The target is an EcsC family protein from Mycobacteriales, or possibly one domain of it: MARNWFRPTGDAHPLLAALDKGIAVPTPVIVGSVARIRRAHPDEPPALILARLEKRFLDTVTSSGAAVGAAAAIPAAGTGTALAAVGGETAFFMAAAALLTLSIAEVYGLPVEDVERRRTLVLAVALGDSGTMLVQRAMERFGNGWLTVLYPGQVPGTAVRVVNSALVRKFALKVGTKQGLVTLGKLAPMGIGAVVGAGGNRSLGHVLIRNARKAFGPPPANWPTPGPPAQRPV

The starting design is a 71-residue minibinder: MKKLLKKVFKLYAPAFREAYKKIKNDDGDDDDDYNDDDEDVVDDFLKIFARILGSVVDDELRDYFRRRDDD

Co-folded model of the target and the binder:
């Protein structure tokens, strides 16, 4: 791996790099993961499948926290290994959060093929209301609501890149200082570096789920039609 | 740095799988016990973790899947 283009120089943050790893997951993996759950529960409506995706996410990040705790507890591992494990697990949480967000979009029948629009979606959800409102204001001239950004026929790529620059700056400001870590969910105990452990990750996961539910709104009652909810297929 | 990241993955991957199995099997719902679909979920997330650690753990990822397939 190339060293340190993600290293902060006051703005860039390792959590942004981790989000980008989750955002870069191939589309068939996202679609397939949702399809796998649907095949196992063929009679369930979107709302129940969403609940299963959320539980999978919570189980995943809880397991990751436990795994880091087990790895870090080995006496011969040394401080450097433990710090690397904690840092890697923190990045994993952010990648898993991105994957959950994209999986939710798949359930809603929203397009997820374009990496830049994925970044918009994931950053806006992670930032909560301030992120979705920023996108909504920027997308006002192109359509109704902030999710318009996902449709290449409605919003040109240049507008998406402008919005993404603003979202990245806002995200970096919120997480690039001591206060930024609080924005990601938690009035968790002081020593916010304790993203390690099953309980801490589960708590952060619940906050992400609340942000996502608020951002997407109520799930569809029925599985979406082949065309997206507007005028165009992807 | 590379030796450290490989050590991290070697410790993390089996612990993650074990923790995920335990959570699934302990939730009290027989329909939610660990199964082949959950194995695919674990594999997908380990791929994500490996990508976070970069190419230095590619050999460990291939070895993990080779061992799983042999089982």
């Amino acid at each position: 791996m190339a060293r340190n283009w993600f290293r902060p120089t006051g703005d860039a943050h390792p959590l942004l790099a981790a989000l980008d790893k989750g955002i870069a997951v191939p589309t068939p993996v996202i679609v397939g993961s949702v399809a796998r759950i649907r095949r196992a529960h063929p009679d369930e409506p979107p709302a129940l499948i969403l609940a299963r995706l959320e539980k999978r996410f919570l189980d995943t990040v809880t397991s990751s926290g436990a795994a880091v705790g087990a790895a870090a507890a080995i006496p011969a591992a040394g401080t450097g290994t433990a710090l690397a494990a904690v840092g890697g697990e923190t990045a994993f949480f952010m990648a898993a959060a991105a994957l959950l967000t994209l999986s939710i979009a798949e359930v809603y029948g929203l397009p997820v093929e374009d990496v830049e629009r994925r970044r918009t979606l994931v950053l806006a959800v992670a930032l909560g209301d301030s992120g979705t409102m920023l996108v909504q204001r920027a997308m006002e001239r192109f359509g109704n609501g902030w999710l318009t950004v996902l449709y290449p026929g409605q919003v040109p790529g240049t507008a998406v890149r402008v919005v993404n620059s603003a979202l990245v700056r806002k995200f970096a400001l919120k997480v690039g200082t001591k206060q930024g870590l609080v924005t990601l969910g938690k009035l968790a105990p002081m020593g916010i570096g304790a993203v390690v452990g099953a309980g801490g990750n589960r708590s952060l996961g619940h906050v992400l789920i609340r942000n996502a539910r608020k951002a997407f709104g109520p799930p569809p009652a029925n599985w979406p039609t082949p065309g997206p909810p507007a005028q165009r297929p992807v | 740095m590379k030796k450290l990241l490989k050590k991290v993955f070697k410790l993390y991957a089996p612990a993650f799988r074990e923790a995920y199995k335990k959570i699934k099997n302990d939730d009290g719902d027989d329909d939610d016990d660990y199964n082949d679909d959950d194995e695919d979920v674990v594999d997908d997330f380990l791929k994500i973790f490996a990508r976070i650690l970069g190419s230095v753990v590619d050999d460990e990822l291939r070895d993990y899947f080779r061992r799983r397939d042999d089982d």

The site is mostly helical. One stretch of the target, from Thr60 to Ala85, presents mainly small side chains. Beside it lie Gly88 and the ring of Phe92, with charged Arg36, Lys55, Arg56 and Asp59 toward one end. The binder lays two helices across this surface, joined by an acidic loop.

All structures here are computed, and every outcome comes from a prediction about the interface, with no affinity measured. Mutations are always in the binder, and the residues they contact belong to the target. Each mutant is compared with the template, the best design up to that point.

The first mutant has phenylalanine in place of Val41 and methionine in place of Phe45. Predicted affinity increases. Phe41 rests on the target's Arg56, as valine did, while Met45 keeps Thr60 and Phe92 but gives up Ala96. A ring may cover the long arginine side chain better, and flexible methionine may fit more easily, though neither effect is isolated. This mutant becomes the template.

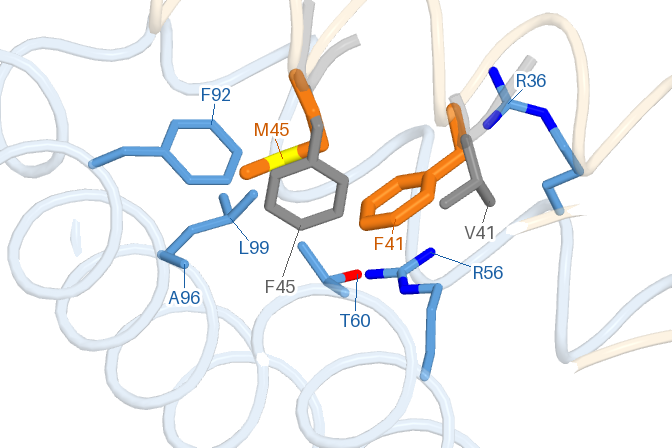
Phe41 and Met45 near the target's Arg56, Thr60 and Phe92, with old side chains gray, new ones orange and target residues blue. The close-ups each come from a single predicted structure, whose polar contacts are dashed; some don't hold up in repeat predictions, and the text doesn't count them.

Next come tryptophan in place of Ala15, leucine in place of Ile23, methionine in place of Lys24 and isoleucine in place of Phe49. Predicted affinity decreases sharply. The model cannot place this binder reliably, so its new contacts are unknown. Ala15 sat against the target's Ala67, where tryptophan plausibly lacks room. Removing Lys24's likely repulsion with the target's Lys55 does not rescue the combination.

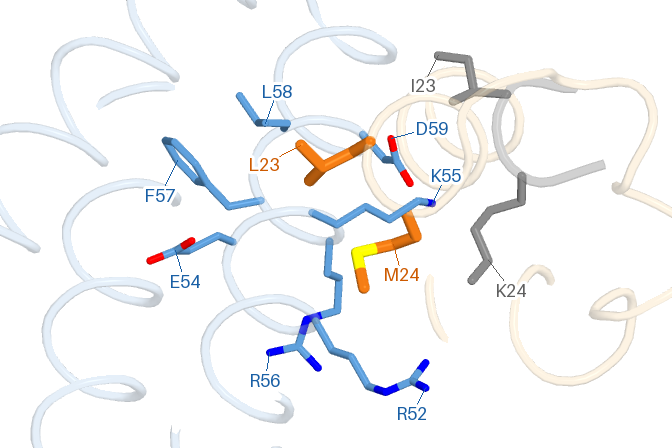
Leu23 and Met24, laid onto the template's pose, near the target's Lys55, Arg56 and Asp59.

With glutamate in place of Lys7, arginine in place of Phe16, valine in place of Lys24 and leucine in place of Phe49, predicted affinity decreases greatly. Arg16 forms hydrogen bonds with the target's Thr60 and Ser63 and a salt bridge with Glu89. However, the binder shifts, Glu7 loses the hydrogen bond to Ala77's backbone, and Leu49 no longer reaches Gly88. The new polar contacts apparently cannot repay the disturbed fit.

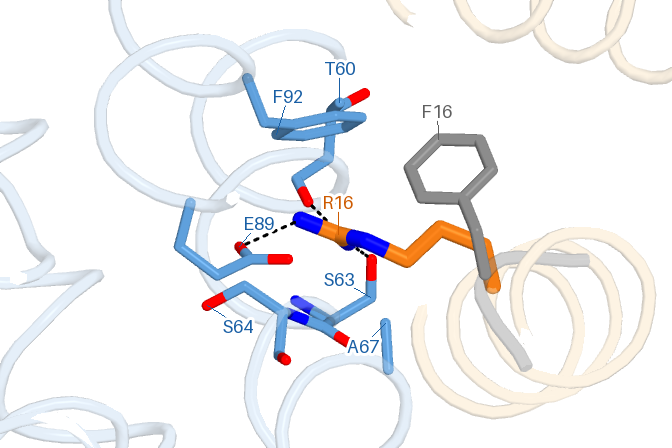
Arg16 among the target's Thr60, Ser63, Glu89 and Phe92.

Another mutant combines glutamate in place of Lys7, leucine in place of Ile23 and tyrosine in place of Met45. Its predicted affinity decreases. Glu7 again leaves the target's Ala77 and Thr81, and Leu23 loses Ser63, while Tyr45 keeps methionine's partners. Glutamate cannot donate a hydrogen bond to a backbone carbonyl as lysine can, which may explain part of the loss.

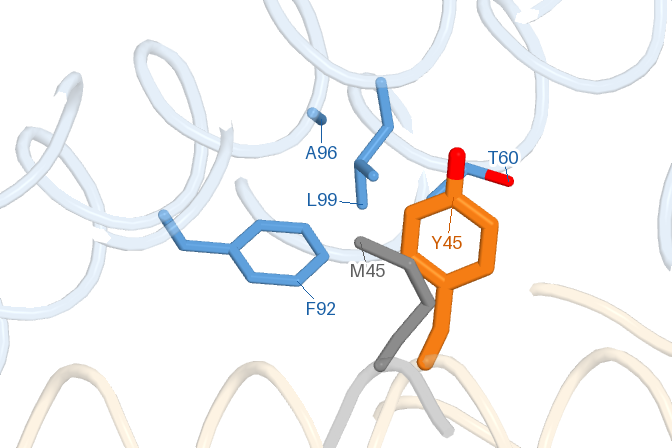
Tyr45 beside the target's Thr60 and Phe92.

Tryptophan in place of both Leu11 and Tyr12, asparagine in place of Ile23 and aspartate in place of Phe41 bring a large decrease in predicted affinity. Asp41 gains salt bridges with the target's Arg36 and Arg56, and Trp11 settles on Ala77 and Thr81. But Trp12 loses Ala67 and Val68, and Asn23 trades its packing for a hydrogen bond to Ser63. Exposed polar pairs compete with water and may be worth less than the packing surrendered.

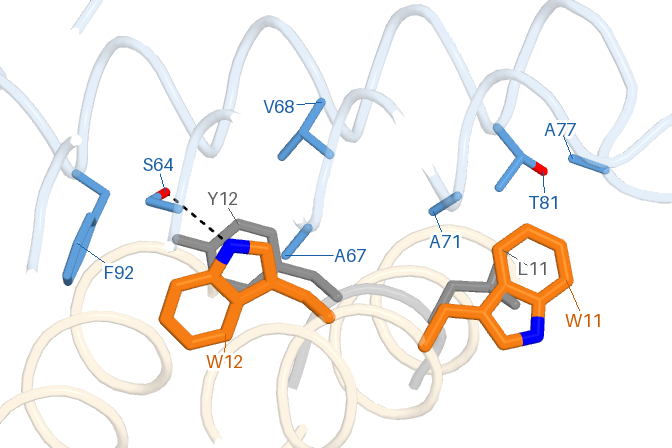
Trp11 and Trp12 near the target's Ser64, Ala67, Val68 and Thr81.

Isoleucine in place of Ser55, with leucine in place of Glu60, leaves predicted affinity about the same. Ile55 reaches the target's Ala17 and Lys21, where serine had no stable partner, and Leu60 finds none. The binder's Val56 gains Gly87 while its Leu4 loses Gly80, so the changes may cancel. The template stays.

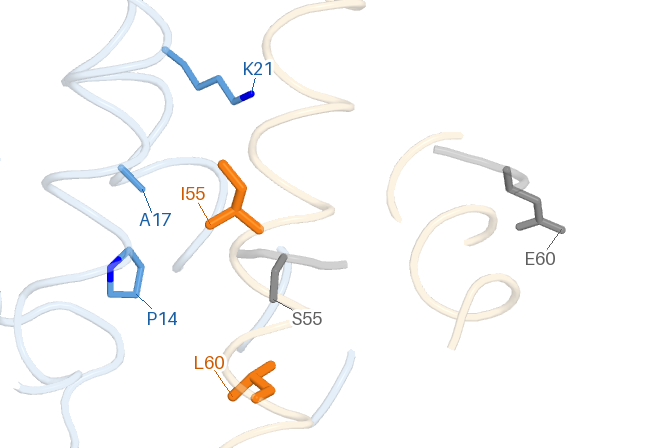
Ile55 and Leu60 near the target's Pro14, Ala17 and Lys21, with the old binder laid onto the new pose.

The next mutant carries proline in place of Ile23, histidine in place of Phe49 and glutamine in place of Ile52. Predicted affinity decreases steeply, and no dependable pose emerges. Proline tends to break helices, and the other mutations put polar groups where hydrophobic side chains met the target's Phe92. Any of them could be responsible.

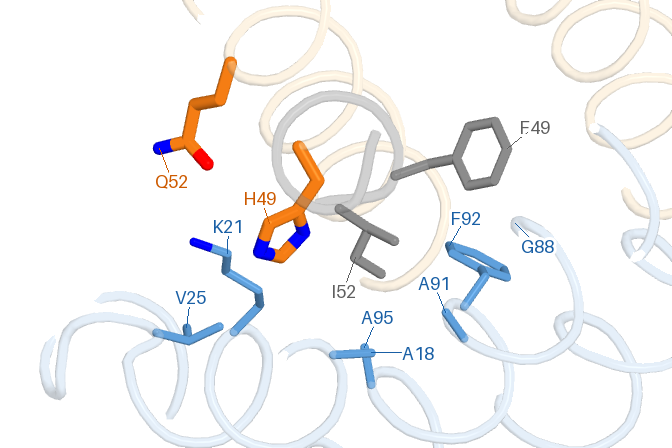
His49 and Gln52, laid onto the template's pose, near the target's Gly88, Ala91 and Phe92.

Lysine in place of Leu4, arginine in place of Tyr12 and aspartate in place of Phe16 produce a large decrease in predicted affinity. Again the binder's position is uncertain. The original residues covered the target's small side chains from Thr60 to Ala84, and burying charges there would probably cost too much in lost hydration.

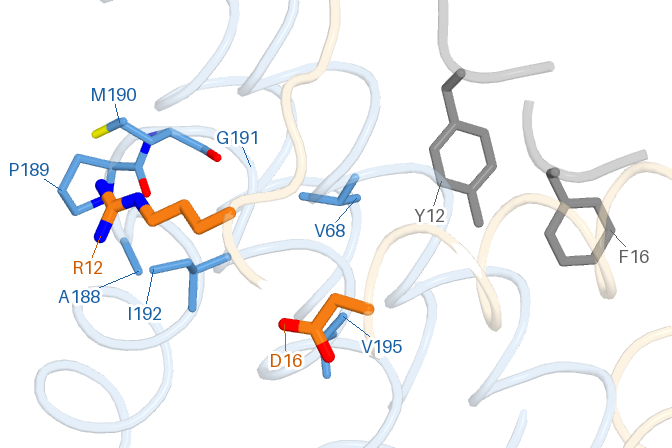
Arg12 and Asp16, laid onto the template's pose, with the target's Val68, Pro189 and Met190.

With phenylalanine in place of Tyr20, tyrosine in place of Met45 and proline in place of Lys47, predicted affinity decreases by a wide margin. Positions 20 and 45 keep their partners, and position 47 has none before or after. Proline may distort the second helix, which would fit the binder's Phe49 slipping off the target's Gly88. A residue can matter without touching the target.

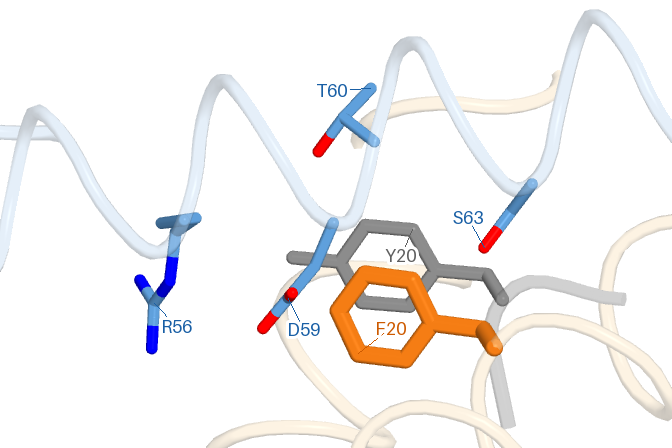
Phe20 beside the target's Asp59, Thr60 and Ser63.

Pairing phenylalanine in place of Tyr20 with serine in place of Asp27 leaves predicted affinity essentially unchanged. Phe20 preserves tyrosine's contacts with the target's Asp59, Thr60 and Ser63, while Ser27 gives up a salt bridge with Lys55. Neither the tyrosine hydroxyl nor that bridge seems essential. The template is retained.

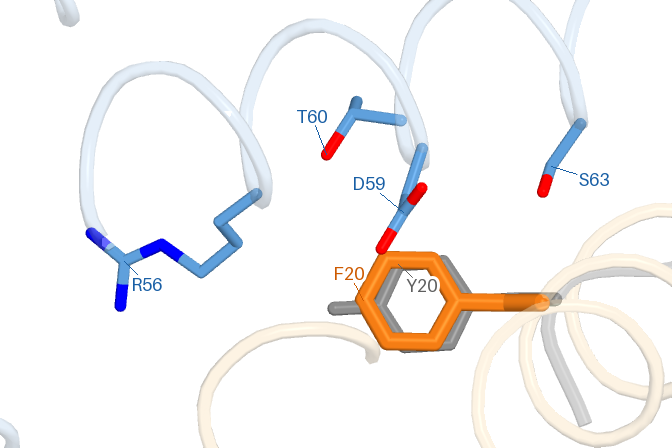
Phe20 with the target's Arg56, Asp59, Thr60 and Ser63.

When the binder takes tryptophan in place of Lys7 and leucine in place of Val8, predicted affinity decreases. Trp7 loses lysine's hold on the target's Ala77 and Thr81. Leu8 keeps Ala84 and Ala85 but also loses Thr81. Larger hydrophobic side chains do not necessarily cover more of a target.

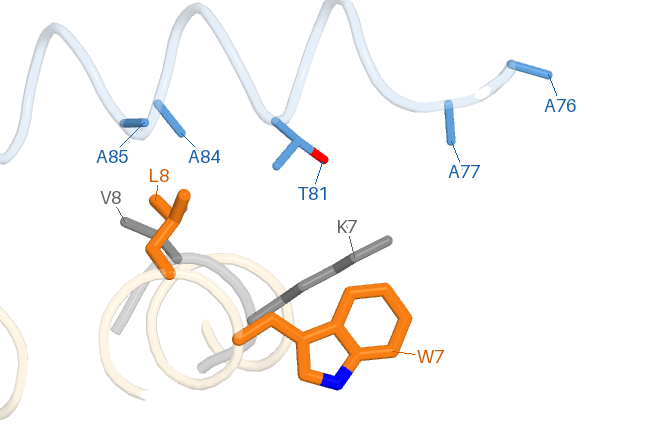
Trp7 and Leu8 near the target's Ala77, Thr81, Ala84 and Ala85.

The following mutant has isoleucine in place of Leu11, tryptophan in place of Phe16, threonine in place of Ile48 and tyrosine in place of Phe49. There is a large decrease in predicted affinity. Ile11 packs more closely on the target's Ala71 and Ile74, Trp16 adds hydrogen bonds, and Tyr49 keeps its partners. Yet Thr48 loses Val25, and the binder's Tyr20 and Met45 loosen from Ser63 and Thr60. The larger rings may crowd their neighbors.

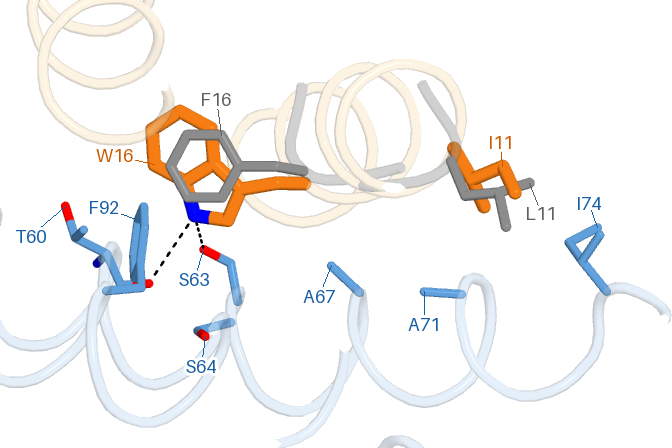
Ile11 and Trp16 near the target's Thr60, Ser63, Ala71 and Ile74.

With tyrosine in place of Phe9, phenylalanine in place of Tyr12 and serine in place of Asp27, predicted affinity increases. Phe12 gives up a hydrogen bond to the target's Ser64, but still packs on Ser64, Ala67 and Val68 and now reaches Phe92. Tyr9 and Ser27 have no lasting contacts. A purely nonpolar ring at position 12 is the likeliest explanation, although it is not tested alone. All three mutations enter the template.

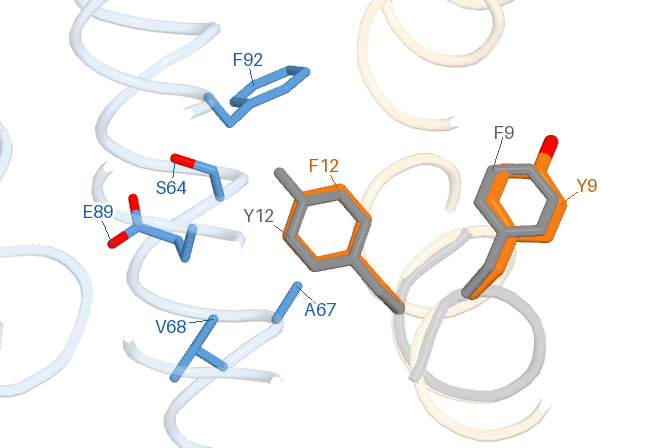
Tyr9 and Phe12 with the target's Ser64, Ala67, Val68 and Phe92.

Arginine in place of both Leu4 and Phe49 decreases predicted affinity. Arg49 forms a salt bridge with the target's Glu89 but leaves Gly88, and Arg4 only grazes the surface. The binder moves, taking its Val8 off Ala84 and Ala85. Once more, reaching Glu89 seems to come at the expense of fit.

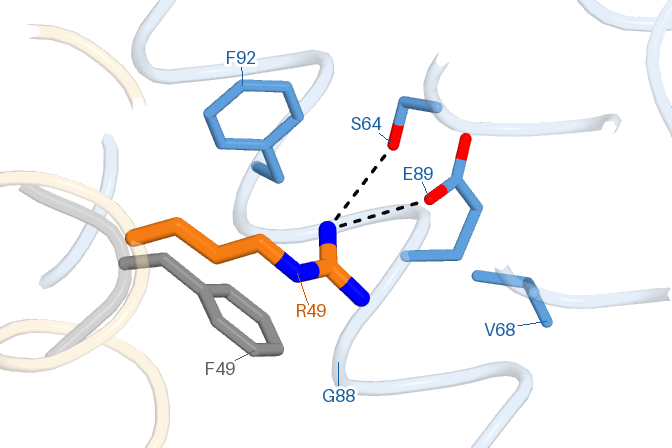
Arg49 near the target's Gly88, Glu89 and Phe92.

Another mutant has arginine in place of Leu4, alanine in place of Met45, asparagine in place of Asp59 and lysine in place of Arg67. Predicted affinity holds roughly steady. Arg4 now lies on the target's Gly80 and Thr81, and Asn59 and Lys67 stay clear of the interface. Ala45 retains only Phe92, which the binder's Ile48 and Ile52 take up as Phe12 and Phe16 withdraw. Positions 4 and 45 thus appear fairly tolerant. The template stays.

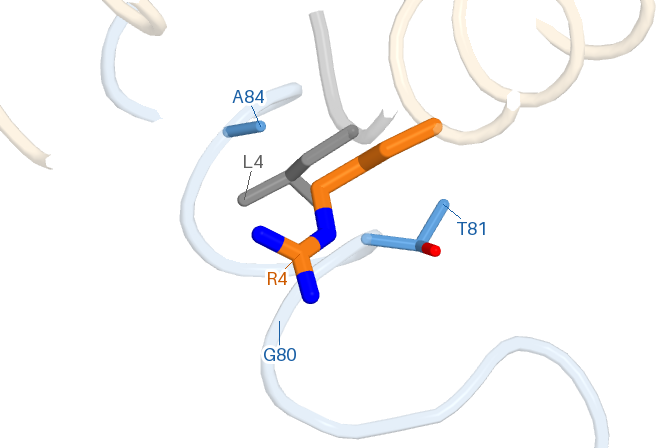
Arg4 beside the target's Gly80, Thr81 and Ala84.

Next are phenylalanine in place of Tyr20, valine in place of Ile52, leucine in place of Glu60 and arginine in place of Asp63. Predicted affinity increases. Phe20 keeps its partners, Val52 exchanges the target's Ala18 for Phe92, and Leu60 now packs on Leu83 and Ala84, while Arg63 brushes Thr9 and Gly10. Phe20 and Leu60 each appeared earlier without a gain, so context probably matters: the smaller valine may let the second helix settle closer. This becomes the template.

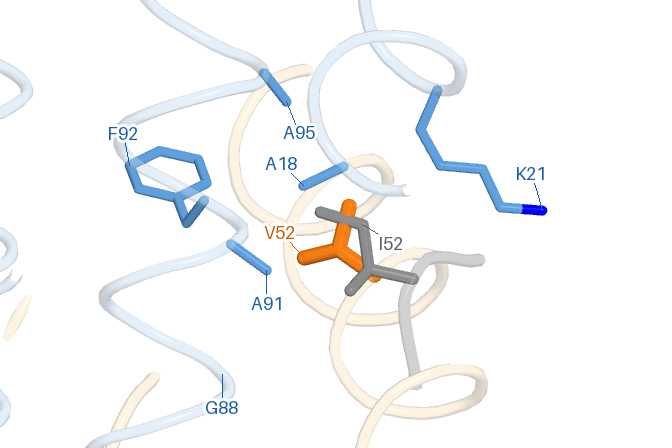
Val52 near the target's Lys21, Ala91 and Phe92.

Asparagine in place of Asp31, phenylalanine in place of Met45 and tryptophan in place of Phe49 decrease predicted affinity sharply. Asn31 loses a salt bridge with the target's Arg52. Phe45 adds Ala96, but Trp49 leaves Gly88, and the binder's Ile48 and Val52 part from Phe92. The added bulk plausibly props the helix away from the surface.

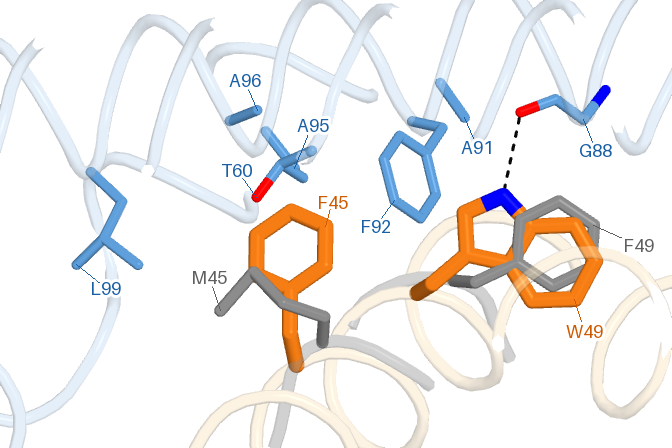
Phe45 and Trp49 around the target's Gly88, Phe92 and Ala96.

The best design is therefore the template carrying Tyr9, Phe12, Phe20, Ser27, Phe41, Met45, Val52, Leu60 and Arg63. Its modelled interface is confident, and its predicted affinity is far above that of the start: MKKLLKKVYKLFAPAFREAFKKIKNDSGDDDDDYNDDDEDFVDDMLKIFARVLGSVVDDLLRRYFRRRDDD

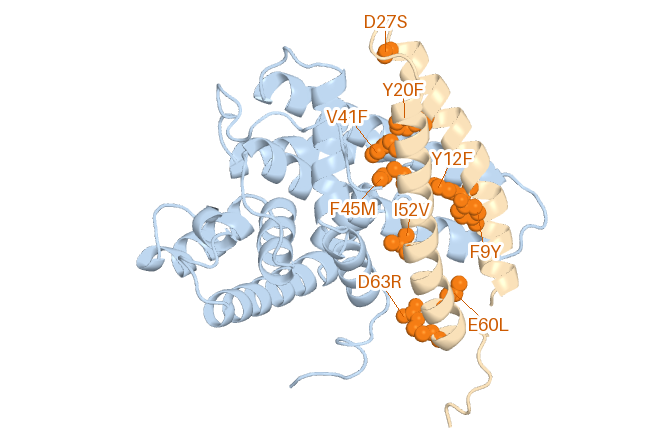
The final complex, with the target pale blue, the binder pale orange and side chains that differ from the start as orange spheres.

Against this target, the predictions favor closely fitting nonpolar side chains on two intact helices. On the binder's first helix, they favor phenylalanines at 12, 16 and 20 over the target's stretch from Asp59 to Val68, with a small residue at 15 and isoleucine at 23. Lys7 supplies a hydrogen bond to the target's Ala77, with compact Val8 beside it. On the second helix, Met45, Ile48, Phe49 and Val52 gather around the target's Phe92, flanked by Phe41 on Arg56 and Leu60 on Leu83 and Ala84.

Every mutant altering binder position 7, 16, 23 or 49 is predicted to bind more weakly, although always with other mutations present. The predictions also disfavor helical prolines, tryptophans crowded into the interface, and charged or polar replacements for the central packing residues, even when these gain salt bridges or hydrogen bonds.